How can a small helical protein hold on to a surface that is part oily and part charged? The target, a ComF family protein from Atopococcus tabaci, presents aromatic and leucine side chains on helices, bordered by acidic and basic groups and by loop backbone. A binder has to cover the nonpolar patch while compensating any polar group it takes away from water.

The target sequence is: MKWKKQYPHKDFSHTALYVYEGLFREWLQAYKFKGDYRLASFFRSDLRQAIRSLKPIDIIIPIPVSEASLRKRGFNQVEGLLEAASIPFLPVLEHIGRGKKQSEKKRAERLNSPQPFQIKEAFKEKIKNKRVLIVDDVYTTGRTIFHAREVLEKEKTAQIQTLTLAR

The starting design, a 64-residue minibinder that meets the target with two helices, is: SEARRRRLLRSLRRQERAGRRFVANFEREVEAGEVISEEDVEAYLAVRRFLERNREKILRKLAQ

Backbone model:
Amino acid sequence: MKWKKQYPHKDFSHTALYVYEGLFREWLQAYKFKGDYRLASFFRSDLRQAIRSLKPIDIIIPIPVSEASLRKRGFNQVEGLLEAASIPFLPVLEHIGRGKKQSEKKRAERLNSPQPFQIKEAFKEKIKNKRVLIVDDVYTTGRTIFHAREVLEKEKTAQIQTLTLAR
Amino acid sequence: SEARRRRLLRSLRRQERAGRRFVANFEREVEAGEVISEEDVEAYLAVRRFLERNREKILRKLAQ
Repeated sequence: MKWKKQYPHKDFSHTALYVYEGLFREWLQAYKFKGDYRLASFFRSDLRQAIRSLKPIDIIIPIPVSEASLRKRGFNQVEGLLEAASIPFLPVLEHIGRGKKQSEKKRAERLNSPQPFQIKEAFKEKIKNKRVLIVDDVYTTGRTIFHAREVLEKEKTAQIQTLTLAR
Repeated sequence: SEARRRRLLRSLRRQERAGRRFVANFEREVEAGEVISEEDVEAYLAVRRFLERNREKILRKLAQ
């Protein structure tokens, strides 16, 4: 309850395909943490169906992986899911690097909720007035989704929907 | 609660269908004579185990 007050939600709905239980937990361990790429297609039919059932979408935006996670895992697990399902996407978001300018650190500190994402310059005009879908693997506290929404709202997107495989 | 139990069962059954599709696709590739790597076999066997444990969970929830 207290953490939800820290991240007040705008009027939006989140779609999750599965409860974070059962086979999904084991699949996620193998796919995301052991790096078993062959499992990327496991949920492709359900993922495609879920996206088709949403309101119209112009651009699909995967949550990026941090530099640390990329070095350890070697790939972006969300992009892998989309690729295996033959779903076009734009890698609009990136993590803000750890050697950030002092002004960026002060801004994050003042908000008491560090923003980990920024929009790649090349995509700022492309997403303006567009209906976008943010995709991630798991929704836990909503912190990742909130931060991605926040950054995209600043760039005057027309509508933002969010989707994860599990919640 | 009963509502949560029903939601979980629906999710487990959807996950089971996805895993069965994965297994069926692998078996079709083998039958068609496609080249199958050791890693493909390992993924197949892993999914078979995931399905077994998932089925046990479904049955346990149905039996209470």

All structures and binding effects described here are computed predictions, not measurements. Every edit is in the binder, and each trial is compared with the reference, the best design up to that point.

What does R21K do, given that Arg21 on the binder's first helix forms a salt bridge with target Asp46? It is predicted to weaken binding greatly. Lysine keeps the positive charge but loses the bridge, only grazing target Ser45. Arginine's longer reach and broad guanidinium group probably suit this aspartate better.

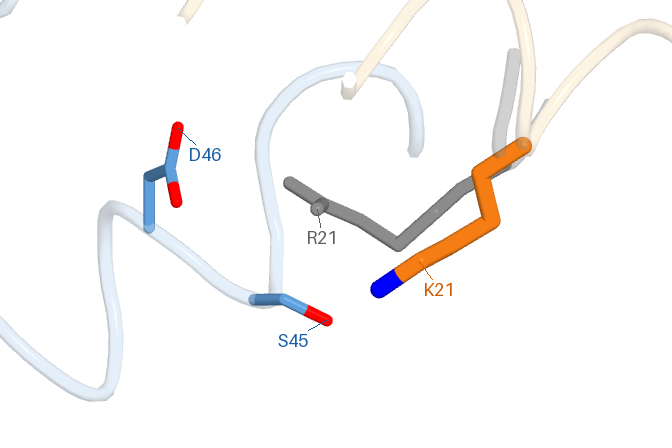
R21K beside target Ser45 and Asp46, with the old side chain gray, the new one orange and target residues blue. The close-ups each come from a single predicted structure, whose polar contacts are dashed; the text follows the consensus of the predictions, so the two can differ.

How does S11G/Q15D fare, when binder Ser11 rests on target Tyr18 and Val19 and hydrogen-bonds to the Val19 backbone, and binder Gln15 lies against target Tyr18 and Phe24 and bonds to the backbone of Glu21, Leu23 and Phe24? The calculation strongly disfavors the pair and finds no reliable bound arrangement. Glycine has no hydroxyl and tends to loosen helices, while aspartate brings negative charge to backbone groups near a glutamate. Either could be responsible.

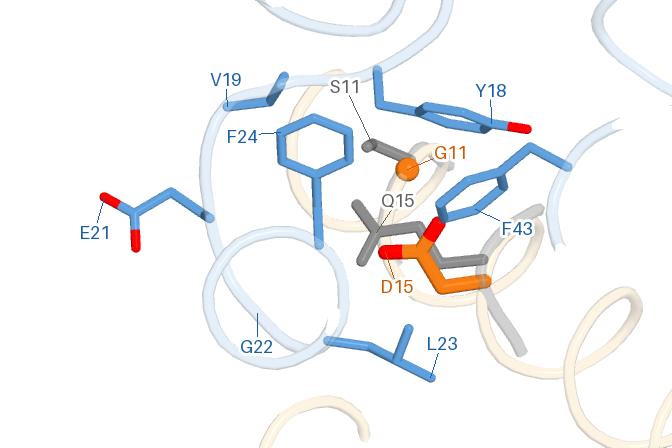
S11G/Q15D laid onto the reference's pose, with target Tyr18, Val19, Glu21, Leu23 and Phe24.

What about S11T/A43G, which replaces the same serine along with Ala43, a second-helix residue that brushes target Asp36, Arg38 and Leu39? This is predicted to destabilize the complex severely, again leaving the binder's placement uncertain. Threonine retains a hydroxyl, but its extra methyl may crowd the target loop. The glycine could also weaken its helix, and the effects cannot be separated.

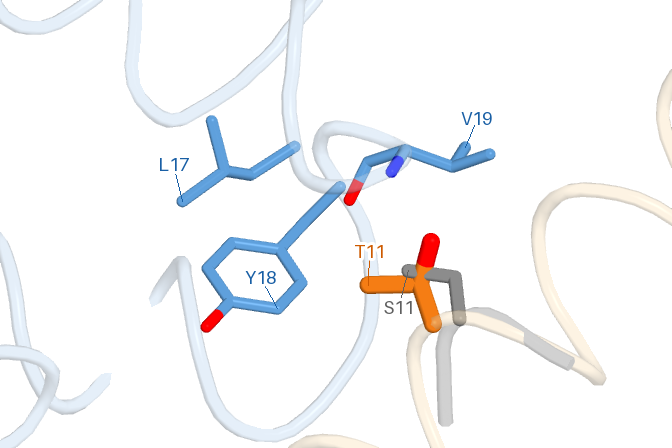
S11T laid onto the reference's pose, with target Leu17, Tyr18 and Val19.

What happens with S11I alone, at that contact with target Tyr18 and Val19? The variant is predicted to bind far more weakly, with no dependable docking. Isoleucine is bulky and cannot make the side-chain hydrogen bond. Taken with the glycine and threonine variants, this suggests that the spot needs both small size and a hydroxyl.

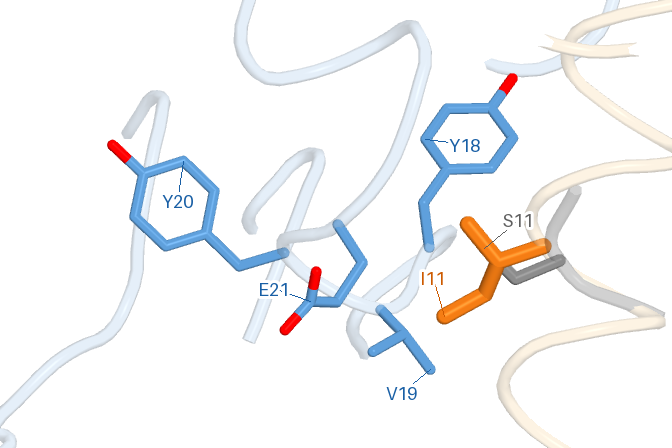
S11I laid onto the reference's pose, with target Tyr18, Val19, Tyr20 and Glu21.

Where does F22D/D40E lead, given that binder Phe22 covers target Leu39 and Phe42 and binder Asp40 lies against target Arg38? It is heavily disfavored by the calculation, which settles on no clear complex. Putting a carboxylate on a nonpolar patch is the likelier cause, although the longer acid at position 40 is not tested alone.

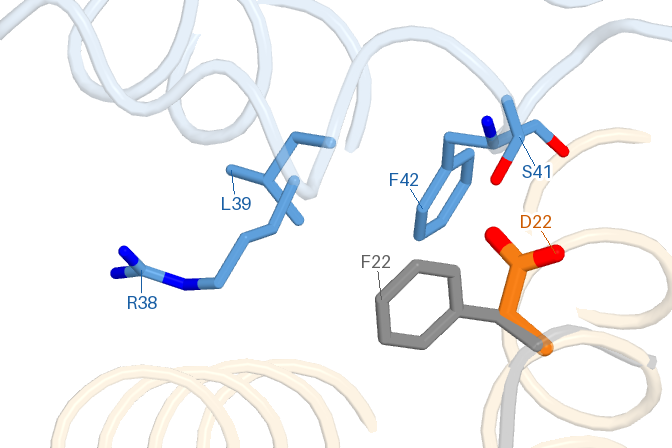
F22D laid onto the reference's pose, with target Arg38, Leu39, Ser41 and Phe42.

What is the effect of N25E/N54H, where binder Asn25 just reaches target Arg44 and binder Asn54 sits on target Leu23 and hydrogen-bonds to its backbone? Predicted binding is essentially unchanged, so the starting design remains the reference. Binder Glu25 makes a salt bridge with target Arg44, and His54 keeps both Leu23 interactions while adding target Gly22. Target Arg38 gains contacts with binder Phe22, Phe26 and Glu29 and stops packing against Glu39. Histidine seems able to fill asparagine's role, but the extra contacts bring no net gain.

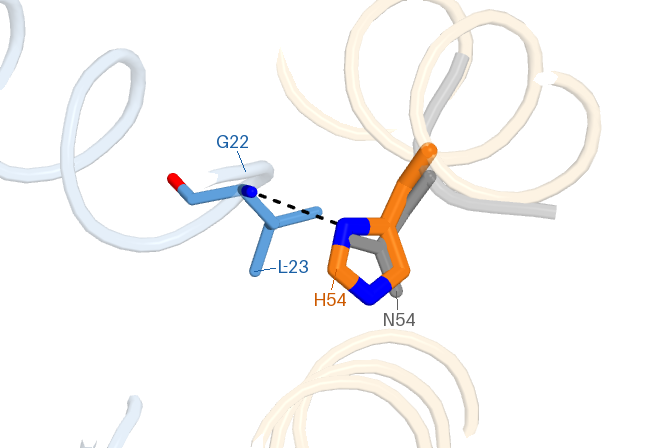
N54H with target Gly22 and Leu23.

How does the complex respond to E42T, at a second-helix glutamate with no persistent target contact? The edit is predicted to destabilize it sharply. Binder Thr42 skims target Lys34. Binder Phe22, Ala43 and Phe50 gain packing on target Arg38, Leu39 and Ala30 respectively, while binder Glu39 loses its packing on Arg38. These contacts do not explain the result; lost negative charge near the lysine or a less stable helix might.

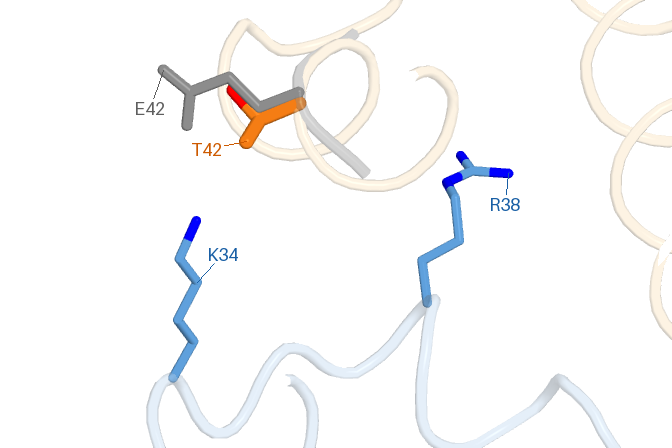
E42T with target Lys34 and Arg38.

What follows from F22L/N54I, which changes the binder's ring over target Leu39 and Phe42 and its amide at target Leu23? Much weaker binding is predicted, and no trustworthy pose emerges. Leucine offers less surface than phenylalanine, and isoleucine cannot form the backbone hydrogen bond that asparagine and histidine share. Both losses may contribute.

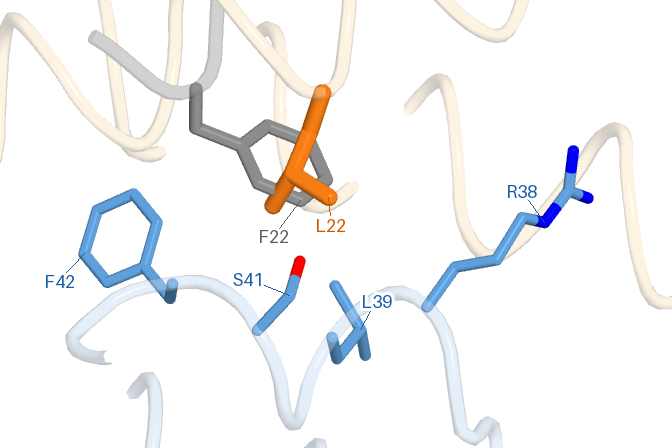
F22L with target Arg38, Leu39, Ser41 and Phe42.

And N54S/K57R, which alters that same asparagine and the binder lysine that forms a salt bridge with target Glu21? The pair is predicted to weaken binding substantially. Binder Ser54 hardly reaches target Leu23, and Arg57 lies on target Gly22 without the bridge. Elsewhere, binder Phe22 shifts from target Leu39 to Arg38, and binder Leu51 and Glu39 lose their packing. New salt bridges from binder Glu29 and Glu42 to target Arg38 and Lys34 do not compensate. Losing two polar anchors on one stretch of the target is a plausible cause.

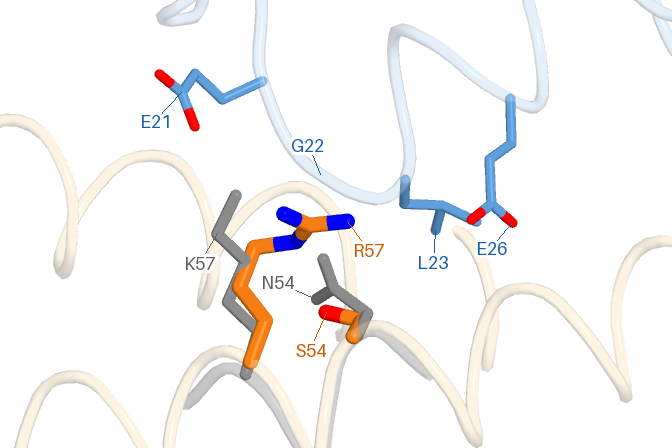
N54S/K57R with target Glu21, Gly22, Leu23 and Glu26.

What comes of A18I/L51N, when binder Ala18 nestles against target Phe42 and Phe43 and binder Leu51 against target Leu23? The calculation disfavors it by a wide margin and cannot place the binder with confidence. Isoleucine may be too large for the space by the rings, or asparagine too polar for the leucine contact.

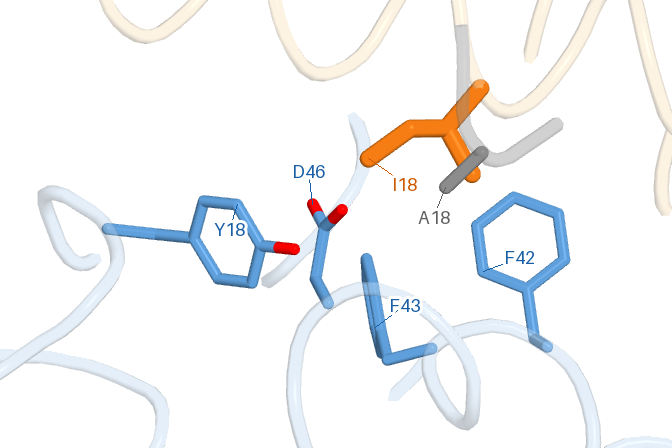
A18I with target Tyr18, Phe42, Phe43 and Asp46.

How does E39D/D40R turn out, given that both binder acids lie against target Arg38 and Glu39 also makes a backbone hydrogen bond with it? This variant is predicted to bind much more weakly. Binder Asp39 stays on Arg38 and hydrogen-bonds to target Tyr37 instead, while Arg40 holds no lasting contact. Reversing the charge at position 40, beside a target arginine, may be the main cost, but neither edit is isolated.

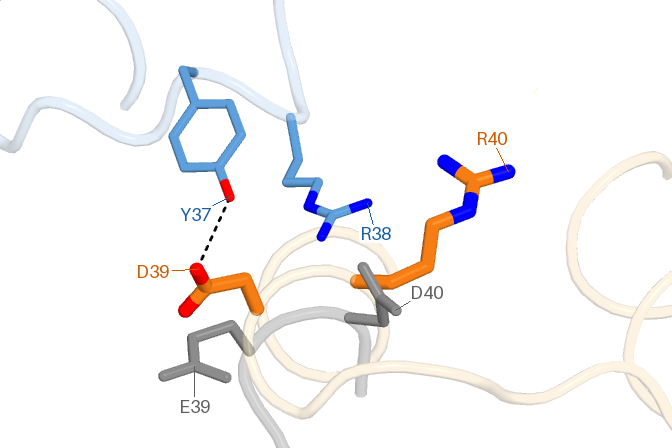
E39D/D40R with target Tyr37 and Arg38.

What does E39R/F50A do, replacing that glutamate at target Arg38 and the binder ring that rests on target Leu23, Glu26 and Trp27? It is predicted to strengthen binding and becomes the reference. Binder Arg39 lightly touches target Asp36, and Ala50 retains Leu23 and Glu26 but not Trp27. The reduced contacts do not account for the gain. Attraction to the aspartate or relief of crowding at position 50 could contribute.

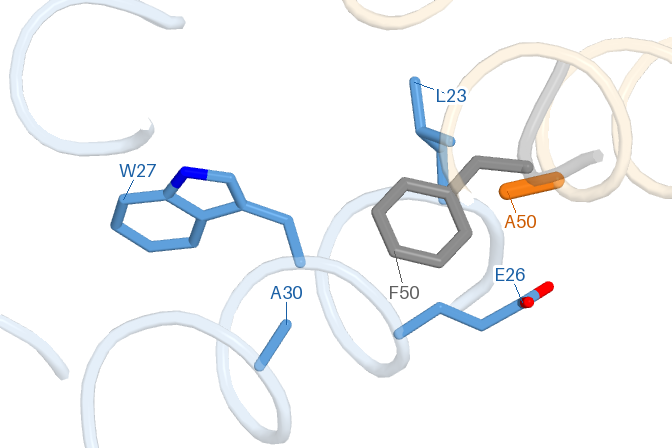
F50A with target Leu23, Glu26, Trp27 and Ala30.

What happens when A46F is added, at a second-helix alanine that makes no steady contact? The edit is predicted to stabilize the complex and is carried forward. Binder Phe46 spreads over target Glu26, Trp27 and Ala30. Binder Arg39 and Ala43 now pack against target Asp36 and Leu39, while Ala50 leaves Glu26. The new ring, one helical turn from position 50, probably helps by covering surface that includes the tryptophan vacated by Phe50.

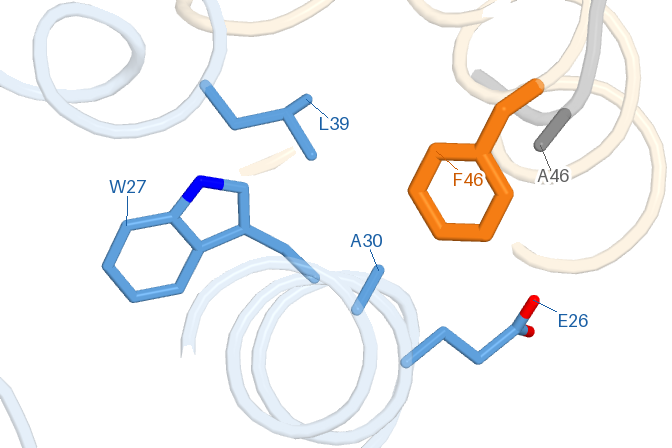
A46F with target Glu26, Trp27, Ala30 and Leu39.

How does Q15N/K57Y fare, when binder Gln15 lies on target Tyr18 and Phe24 and bonds to the backbone of Val19, Glu21, Leu23 and Phe24, and binder Lys57 pairs with target Glu21? The calculation favors it, making it the new reference. Asn15 gives up those hydrogen bonds and settles against target Leu23 and Phe43. Tyr57 hydrogen-bonds to target Glu21 and covers Gly22. A short, neutral amide may fit where the charged aspartate did not, and tyrosine combines a polar contact with packing, but neither can be credited alone.

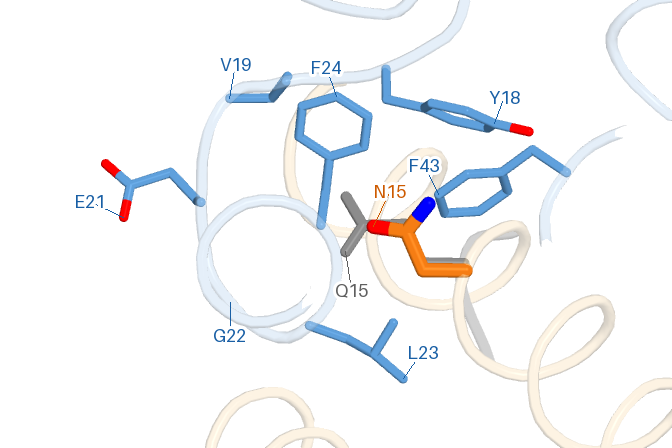
Q15N with target Tyr18, Val19, Glu21, Leu23, Phe24 and Phe43.

What about E42M, where the binder's glutamate now grazes target Lys34? A large loss of binding is predicted, with no convincing bound structure. Methionine suits helices well, so helix stability alone is unlikely to explain both this result and the threonine one. Both edits remove a negative charge, which points tentatively to electrostatics.

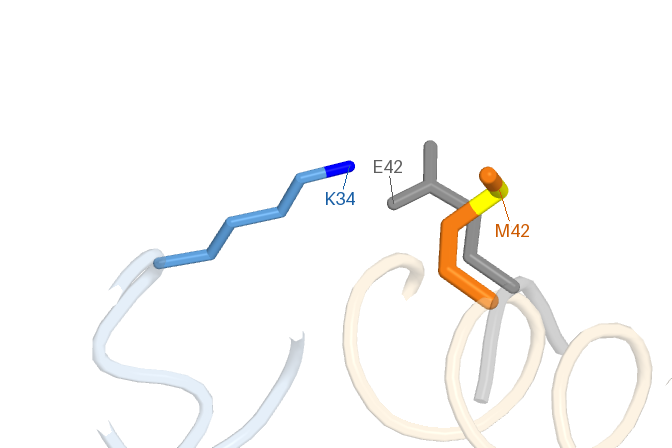
E42M with target Lys34.

What does A18V do at the binder's contact with target Phe42 and Phe43? It is predicted to bind about as tightly as the reference, which stays in place. Valine touches the same two rings, so there appears to be room for a little more bulk but no reward for it.

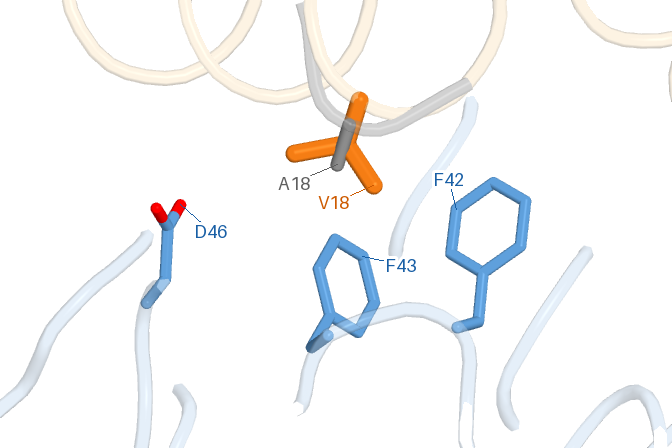
A18V with target Phe42, Phe43 and Asp46.

The best design overall carries Q15N/E39R/A46F/F50A/K57Y. It is predicted to bind far more tightly than the start, with a confidently modelled interface.

Its sequence is: SEARRRRLLRSLRRNERAGRRFVANFEREVEAGEVISERDVEAYLFVRRALERNREYILRKLAQ

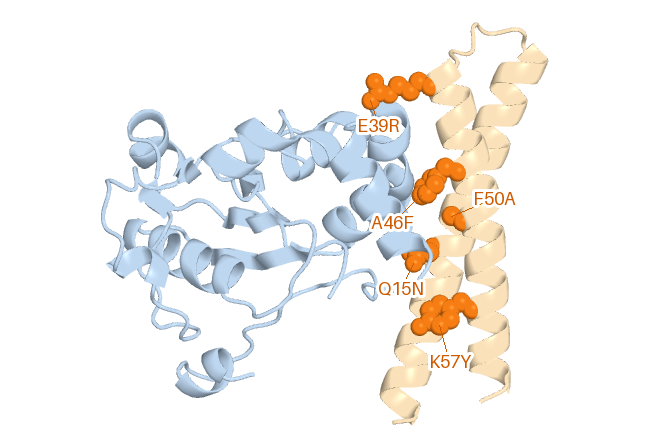
The final complex, with the target pale blue, the binder pale orange and side chains that differ from the start as orange spheres.

On the binder's first helix, the predictions favor serine at 11 against the target's Val19 backbone, a neutral amide at 15, alanine or valine at 18 beside target Phe42 and Phe43, arginine at 21 for target Asp46, and phenylalanine at 22 over target Phe42. On the second helix, they favor an aromatic ring at 46 on target Trp27, in a design with alanine at 50, and glutamate at 42 near target Lys34. Evidence from paired edits also supports arginine at 39 by target Asp36, aspartate at 40 by target Arg38, leucine at 51 and a hydrogen-bonding asparagine or histidine at 54 for target Leu23, and tyrosine at 57 for target Glu21.

The calculations argue against bulk at binder position 11, lysine at 21 and loss of the acid at 42. Less certainly, they discourage charged or polar replacements on the nonpolar patch and loss of the hydrogen bond at 54.